# Substitutions in a nanobody against an HTH dtxR-type domain protein

Target, an HTH dtxR-type domain-containing protein from Eubacteriales: MELGKSKEDYLKAILILQKKIGNVHSVNVAEYMSVSKASVSVAVKQLRNKGYLVVDESGNLCFSQKGQKLASQVYERYDFLTKLFCQFGVPVEIARKDACLLEHDISNESFERLKCVFA

Starting nanobody, numbered sequentially along the chain: QVKLQESGGGLVQPGGSLRLSCASSVPLSSFLYMGWYRQAPGKQRELVAGISYNGITSYADSVKGRFTISRDDAKNTVFLQMNSLTTEDTAVYYCNAADLEDPGIYMYWGQGTQVTVSS

Predicted starting complex, target first:
Amino acid sequence: MELGKSKEDYLKAILILQKKIGNVHSVNVAEYMSVSKASVSVAVKQLRNKGYLVVDESGNLCFSQKGQKLASQVYERYDFLTKLFCQFGVPVEIARKDACLLEHDISNESFERLKCVFA
Amino acid sequence: QVKLQESGGGLVQPGGSLRLSCASSVPLSSFLYMGWYRQAPGKQRELVAGISYNGITSYADSVKGRFTISRDDAKNTVFLQMNSLTTEDTAVYYCNAADLEDPGIYMYWGQGTQVTVSS
């Protein structure tokens, strides 16, 4: 979880969009995250330069192996924490928001312990 | 496709009661969390009441003690009993459910039912 919250949020968004619509373009990301096209362009360029994303011939955003691993790790934390909070009676919209805040900051040691007890 | 259908709305005098129903096209065990939201004209949608997969309920402060959420798994239906209604409760009420397996991605909404409280 070393890339930083902003860039990890982009990777998670791209992963979620791949699950929902399959082929993901920058315009889809801008709409989903409610950010400008310019902001998405900057973030995608940085993620490409760091080896997390590639853009195919059709303009689809695709993960490298490194990108897929990080995106999946972030999504796993988001998904697990959302479910955990809902099991305790936290309303789902609050659970999703709090999971999004915690997913970048919780240590792997603590997360793995939570999974062992509550999974 | 998951479908949620609300019913039970209508016109009621202050102090009166209504019972809303939300029928699901799939078993309620398919959902991590179900809730009732409302949206008054010119206002943002707000959570009114929710019930988690394991039966834990939550309520907005404005409705505590007056509203009760419940579920009937055999009928695939969630209910909202609304007592001691005031004009502040006038809104379109929506049923919502978060997917059990991917609650951060898939949420389902009904079309809404109008509740109007007036003398």
């Amino acid at each position: 979880m070393e890339l930083g919250k902003s860039k990890e949020d982009y990777l998670k968004a791209i992963l979620i969009l791949q699950k929902k619509i399959g082929n993901v373009h920058s315009v889809n990301v801008a709409e989903y995250m409610s950010v400008s096209k310019a902001s998405v362009s900057v973030a995608v360029k940085q993620l490409r330069n760091k080896g997390y994303l590639v853009v195919d011939e059709s303009g689809n955003l695709c993960f490298s192996q490194k990108g897929q691993k990080l995106a999946s790790q972030v999504y796993e934390r988001y998904d697990f924490l959302t479910k955990l909070f809902c099991q305790f009676g936290v309303p789902v919209e609050i659970a999703r928001k709090d999971a999004c805040l915690l997913e970048h900051d919780i240590s792997n040691e603590s997360f793995e312990r939570l999974k062992c007890v509550f999974a | 496709q998951v479908k949620l259908q609300e019913s039970g709305g209508g016109l009621v005098q202050p102090g009166g009661s209504l019972r809303l129903s939300c029928a699901s096209s799939v078993p309620l065990s398919s959902f991590l969390y179900m809730g009732w939201y409302r949206q008054a004209p010119g206002k943002q949608r707000e959570l009114v009441a929710g019930i988690s997969y394991n039966g834990i309920t939550s309520y907005a402060d404005s409705v505590k003690g007056r509203f009760t959420i419940s579920r009937d798994d055999a009928k695939n239906t969630v209910f909202l009993q609304m007592n001691s209604l005031t004009t502040e409760d006038t809104a379109v009420y929506y049923c919502n459910a978060a997917d059990l397996e991917d609650p951060g991605i898939y949420m389902y909404w009904g079309q809404g039912t109008q509740v109007t409280v007036s003398s």

Every structure and binding outcome described here was computed, not measured.

## Variant 1

L32->Y + S52->Q + S58->N gave much lower predicted affinity than the starting design, which remained the baseline. L32 in CDR1 had packed against target K83 and C86, while the two CDR2 serines only grazed the target. The variant could not be placed reliably. Three larger side chains may have crowded the interface, but their effects could not be separated.

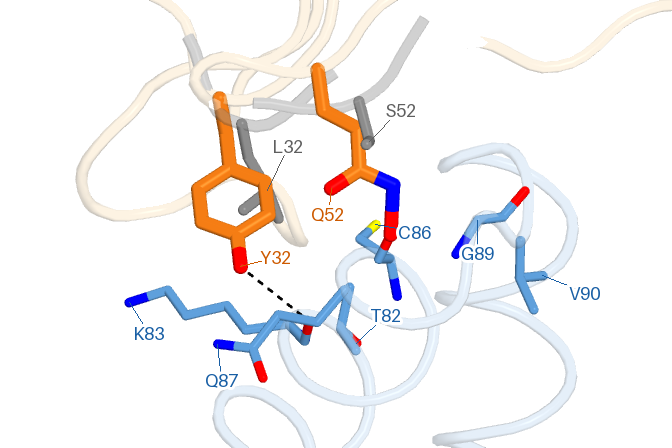
L32->Y and S52->Q near target K83, C86 and G89, with old side chains gray, new ones orange and target residues blue. These views use one predicted model apiece and draw its polar contacts as dashes; a bond that most other predictions lack is treated as absent in the text.

## Variant 2

With G104->Q + I105->W in CDR3, predicted affinity was lower. The backbone of G104 had hydrogen-bonded to target R96, and I105 had rested on target I16, K19, K20 and Y75. No dependable binding mode emerged, perhaps because tryptophan was too bulky for that site.

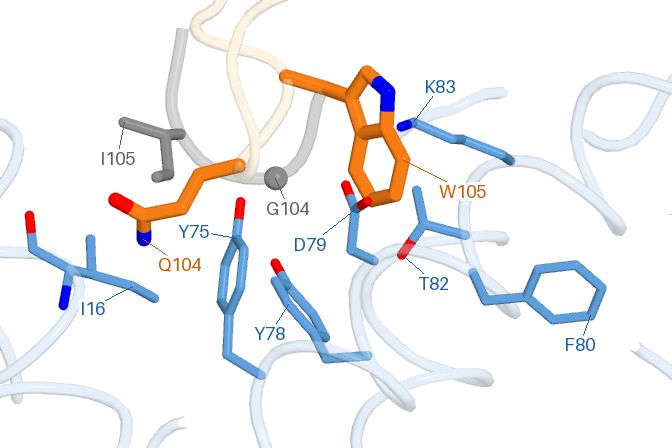
G104->Q and I105->W laid onto the baseline pose, near target I16, Y75 and Y78.

## Variant 3

Y33->L + G104->W lowered predicted affinity sharply. The pair removed a CDR1 ring that had covered target P91 and V92, and put the largest side chain where glycine had met target R96. Either could explain the loss, since the modelled complex was too uncertain to interpret.

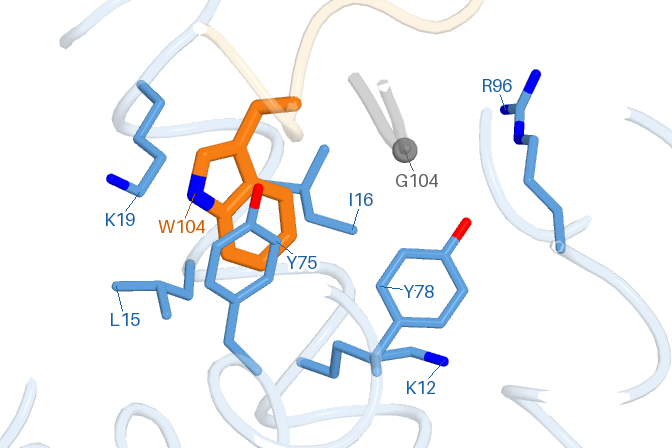
G104->W laid onto the baseline pose, near target Y75, Y78 and R96.

## Variant 4

For N54->T + S58->L in CDR2, predicted affinity was far lower. N54 had hydrogen-bonded to the backbone of target Q87, and S58 had brushed target G89 and P91. The shorter threonine may have failed to reach Q87, although no reliable structure was available to check this.

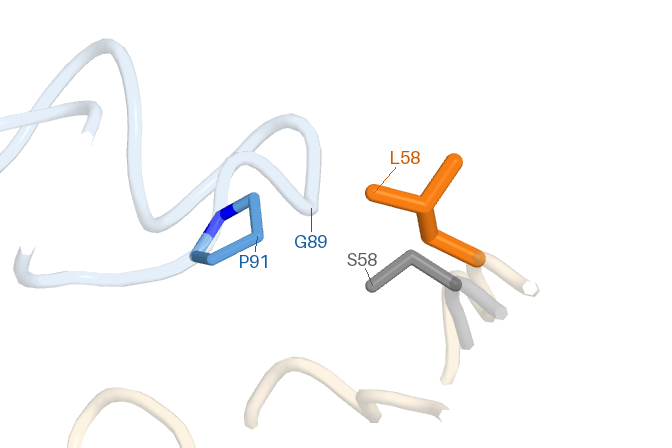
S58->L beside target G89 and P91.

## Variant 5

M107->P alone produced much lower predicted affinity and an unresolved binding mode. The methionine, in CDR3, had lain against target V92 and R96. Proline has little reach, lacks a backbone NH and restricts the chain, so it may have both lost that packing and distorted the loop.

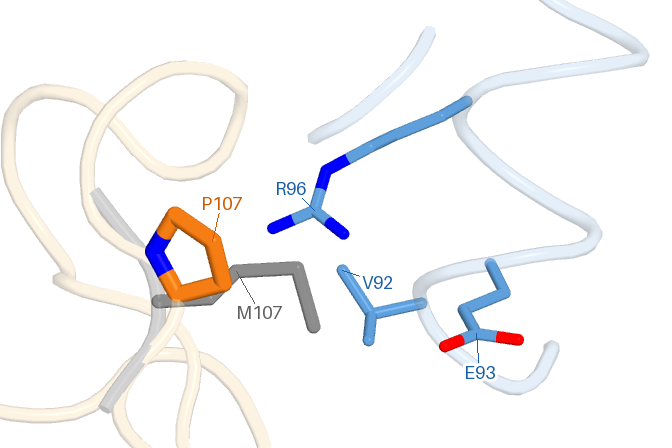
M107->P near target V92, E93 and R96.

## Variant 6

Predicted affinity was lower after Y106->L. This CDR3 tyrosine had hydrogen-bonded to the backbone of target K19, which a leucine side chain cannot do. That loss was a plausible cause, though the variant's position on the target was uncertain.

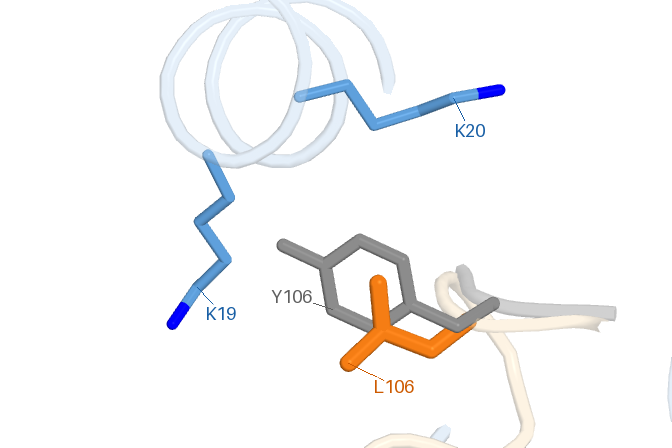
Y106->L near target K19 and K20.

## Variant 7

I105->G also lowered predicted affinity, leaving no trustworthy pose. Glycine removed the side chain that had packed on target I16, K19, K20 and Y75, and probably loosened CDR3. Lysines offer hydrocarbon stems as well as charges, so this patch likely suited a nonpolar partner.

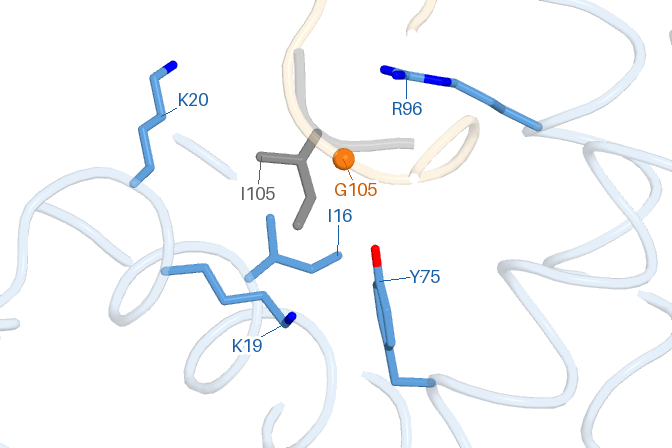
I105->G near target I16, K19, K20 and Y75.

## Variant 8

S52->R + Y106->H came out much lower in predicted affinity. A long, charged side chain replaced a serine that had just reached target C86, and a shorter ring replaced the tyrosine bonded to target K19. Without a credible complex, crowding could not be distinguished from a lost hydrogen bond.

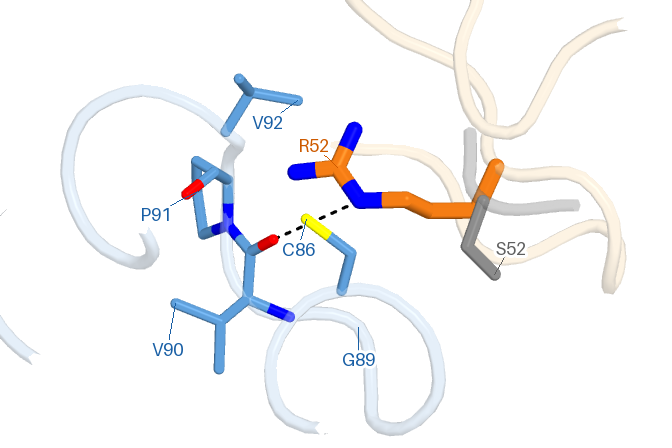
S52->R near target C86, G89, V90 and P91.

## Variant 9

A98->Q led to far lower predicted affinity. The methyl group of this CDR3 alanine had packed against target V92. The variant found no convincing fit, suggesting that a longer, polar side chain was unsuited to this close nonpolar contact.

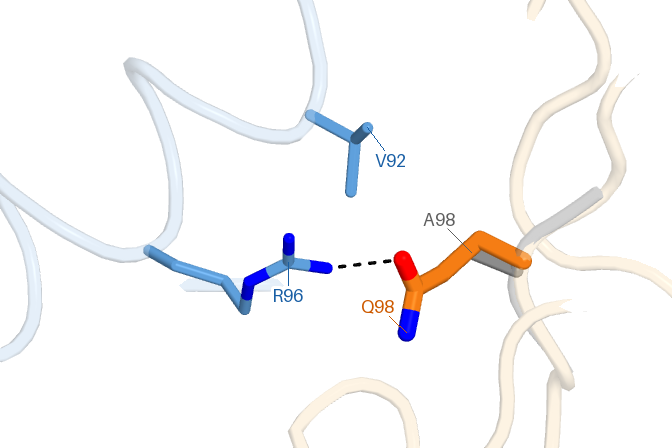
A98->Q near target V92 and R96.

## Variant 10

G104->L gave much higher predicted affinity and became the baseline. Glycine had offered only a backbone hydrogen bond to target R96, whereas leucine packed against target Y75, Y78, D79, T82 and R96. It appeared to fill a vacant pocket lined partly by aromatic rings.

Neighboring contacts shifted too. Binder D102 lost its hydrogen bond to target Y75 but escaped the like charge of target D79, and binder P103 left target T82. The new packing, perhaps aided by reduced repulsion, seemed to outweigh the losses.

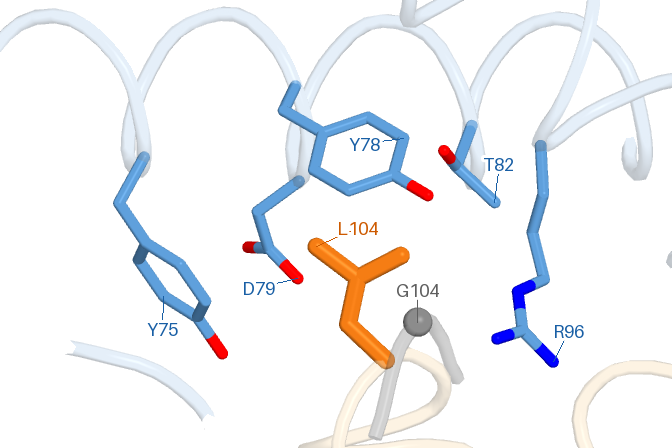
G104->L among target Y75, Y78, D79, T82 and R96.

## Variant 11

With E101->F + L104->G + M107->D, predicted affinity was much lower. F101 kept the backbone hydrogen bond to target K83, and D107 formed a salt bridge with target R96, which methionine had only grazed in the baseline. However, G104 replaced the leucine's packing with a backbone bond to target Y78, and binder D102 returned to the vicinity of target D79. Given variant 10, the emptied pocket was the likeliest cause.

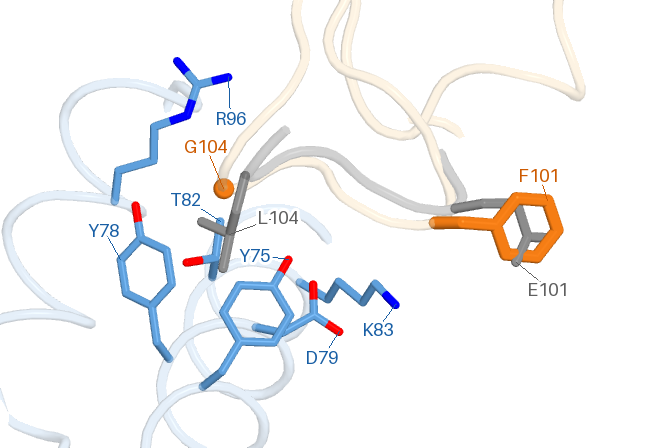
L104->G and E101->F near target Y75, Y78, D79 and K83.

## Variant 12

E101->R in CDR3 resulted in lower predicted affinity. Both residues made the same backbone hydrogen bond to target K83, so the contacts did not explain the difference. Placing a positive charge near that lysine may have been unfavorable.

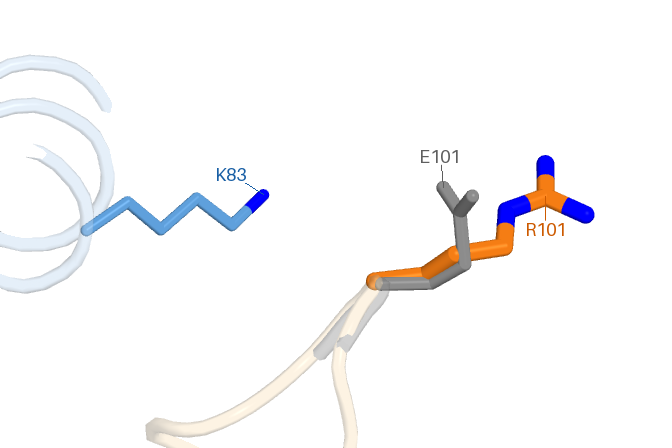
E101->R beside target K83.

## Variant 13

Y33->I + S58->Q left predicted affinity far lower. Q58 packed on target G89 and P91 more fully than serine had, but I33 contacted target C86 and G89 in place of the tyrosine's P91 and V92. Aromatic rings pack well against proline, so losing this one may have been costly.

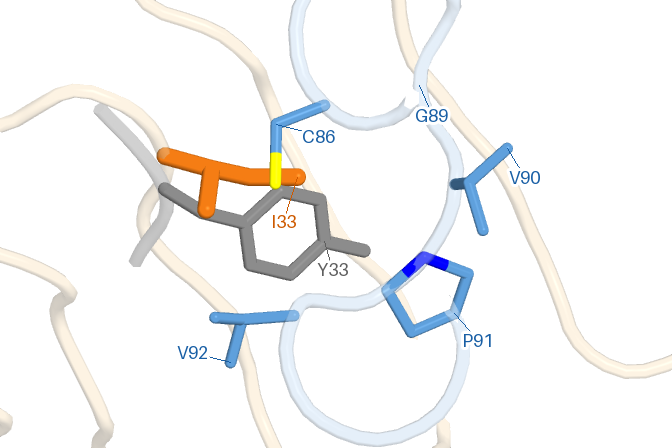
Y33->I near target C86, G89, P91 and V92.

## Variant 14

Predicted affinity was lower for Y53->N + I56->G in CDR2. Y53 had made no consistent contact, and N53 only brushed target Q87. I56 had packed against target F88 and G89, whereas glycine scarcely reached G89. The lost hydrophobic contact was the more probable explanation.

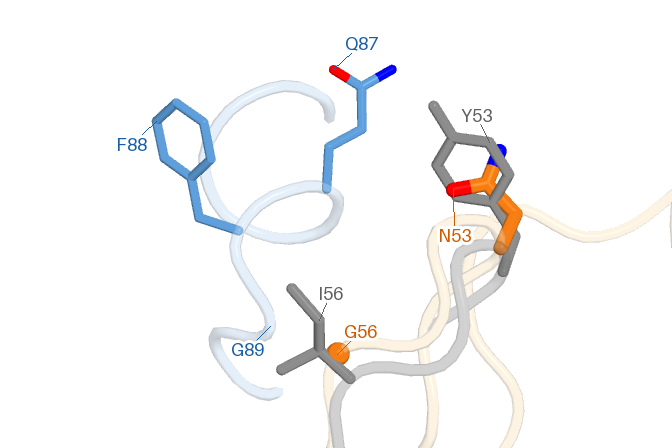
Y53->N and I56->G near target Q87, F88 and G89.

## Variant 15

L32->I + D102->E + I105->V yielded higher predicted affinity, and all three were carried forward. D102 had hardly reached target Y75, but the longer glutamate hydrogen-bonded to it and formed a salt bridge with target K19. V105 retained packing on target K19 and Y75 while exchanging I16 for K20. I32 kept target C86 but not K83.

Elsewhere, binder Y33 gained contact with target V90, and binder Y106 regained its bond to the target K19 backbone. The glutamate's extra reach was a plausible contributor, but no substitution was tested alone.

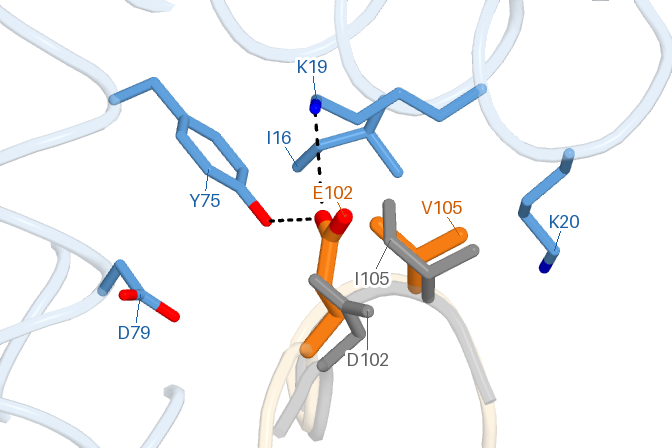
D102->E and I105->V near target I16, K19, K20 and Y75.

## Variant 16

S58->Y + M107->E brought higher predicted affinity, making this the new baseline. Y58 packed on target P91, which serine had only skimmed. E107 traded methionine's packing on target V92 and R96 for a salt bridge with R96, and binder Y33 lost its contact with target V90. Ring-on-proline packing and charge pairing could each have helped.

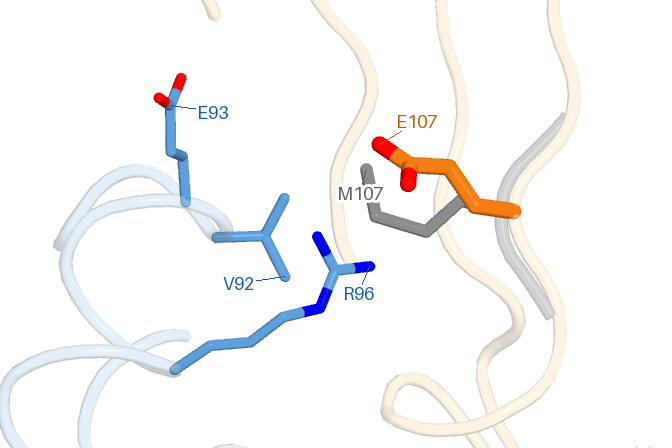
M107->E near target V92, E93 and R96.

## Variant 17

After Y33->I + N54->Y + E101->Y, predicted affinity was much lower. This time I33 kept target P91 and V92 while adding C86 and G89. Y54 packed on target Q87 but lost the hydrogen bond to its backbone, and Y101 preserved the backbone bond to target K83.

Binder L104 gained target I16, but two baseline contacts disappeared: binder I32 against target K83, and the hydrogen bond from framework Y37 to target E93. The added packing apparently did not compensate for the lost interactions.

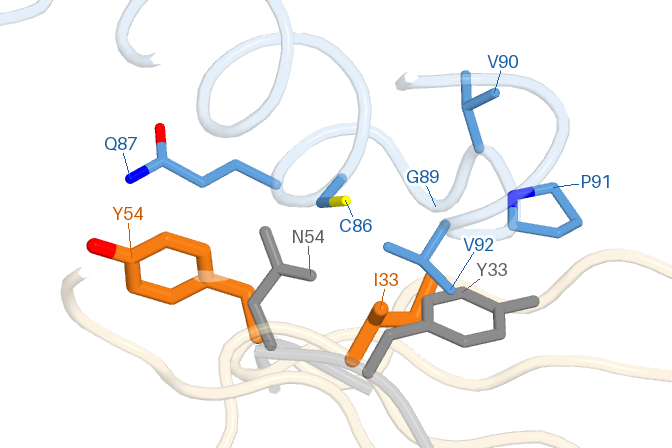
Y33->I and N54->Y near target C86, Q87, P91 and V92.

## Variant 18

L100->F left predicted affinity essentially unchanged and was not retained. Leucine and phenylalanine each made only marginal contact with target K83, so this CDR3 position seemed to point away from useful packing.

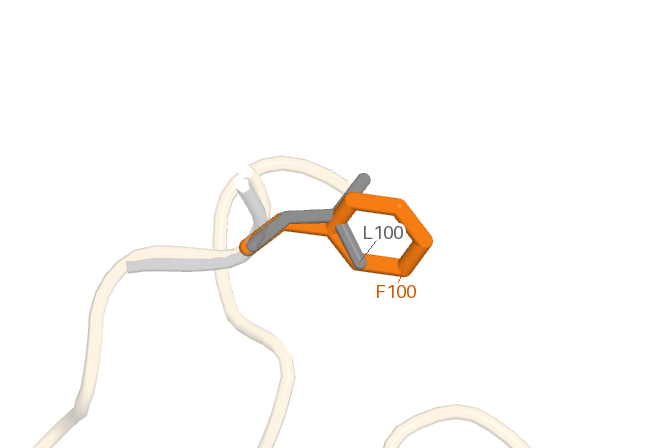
L100->F, with no target residue close enough to be drawn.

## Variant 19

Y33->K + P103->S + E107->R gave far lower predicted affinity and no well-defined complex. Lysine replaced the ring on target P91 and V92. Serine replaced a rigid proline that had packed on target K83 and bonded through its backbone to target R96. Arginine put a positive charge where glutamate had paired with R96. Any of these could have contributed.

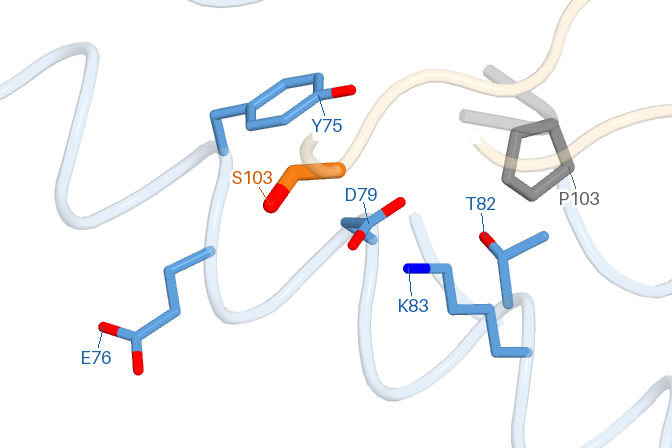
P103->S laid onto the baseline pose, near target D79, T82 and K83.

## What the predictions favored

Variant 16 was the best design overall, with a confidently modelled interface and much higher predicted affinity than the start. It carried L32->I + S58->Y + D102->E + G104->L + I105->V + M107->E.

Final sequence: QVKLQESGGGLVQPGGSLRLSCASSVPLSSFIYMGWYRQAPGKQRELVAGISYNGITYYADSVKGRFTISRDDAKNTVFLQMNSLTTEDTAVYYCNAADLEEPLVYEYWGQGTQVTVSS

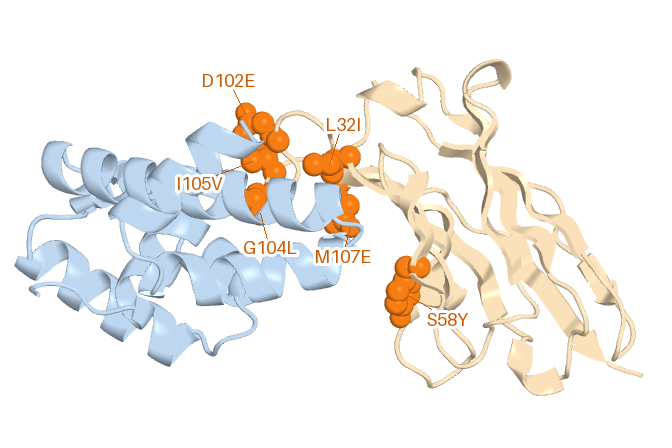
The final complex, with the target pale blue, the binder pale orange and the substituted side chains as orange spheres.

The predictions most clearly favored leucine at binder position 104, in the pocket formed by target Y75, Y78, D79, T82 and R96. Around it, the best design placed glutamates at 102 and 107 against target K19 and R96, and a compact hydrophobic residue at 105 against target K19, K20 and Y75.

Along the target stretch from C86 to E93, the predictions favored mostly nonpolar packing: binder I32 on C86, I56 on F88 and G89, tyrosines 33 and 58 on P91, and a small A98 on V92. Binder N54 and Y37 supplied hydrogen bonds to target Q87 and E93. Support for several of these choices came only from combined substitutions.

Single substitutions argued against glutamine at binder position 98, arginine at 101, glycine at 104 or 105, leucine at 106 and proline at 107. Combined ones cautioned, less directly, against replacing binder Y33, N54 or I56, enlarging S52, or putting tryptophan at 104 or 105.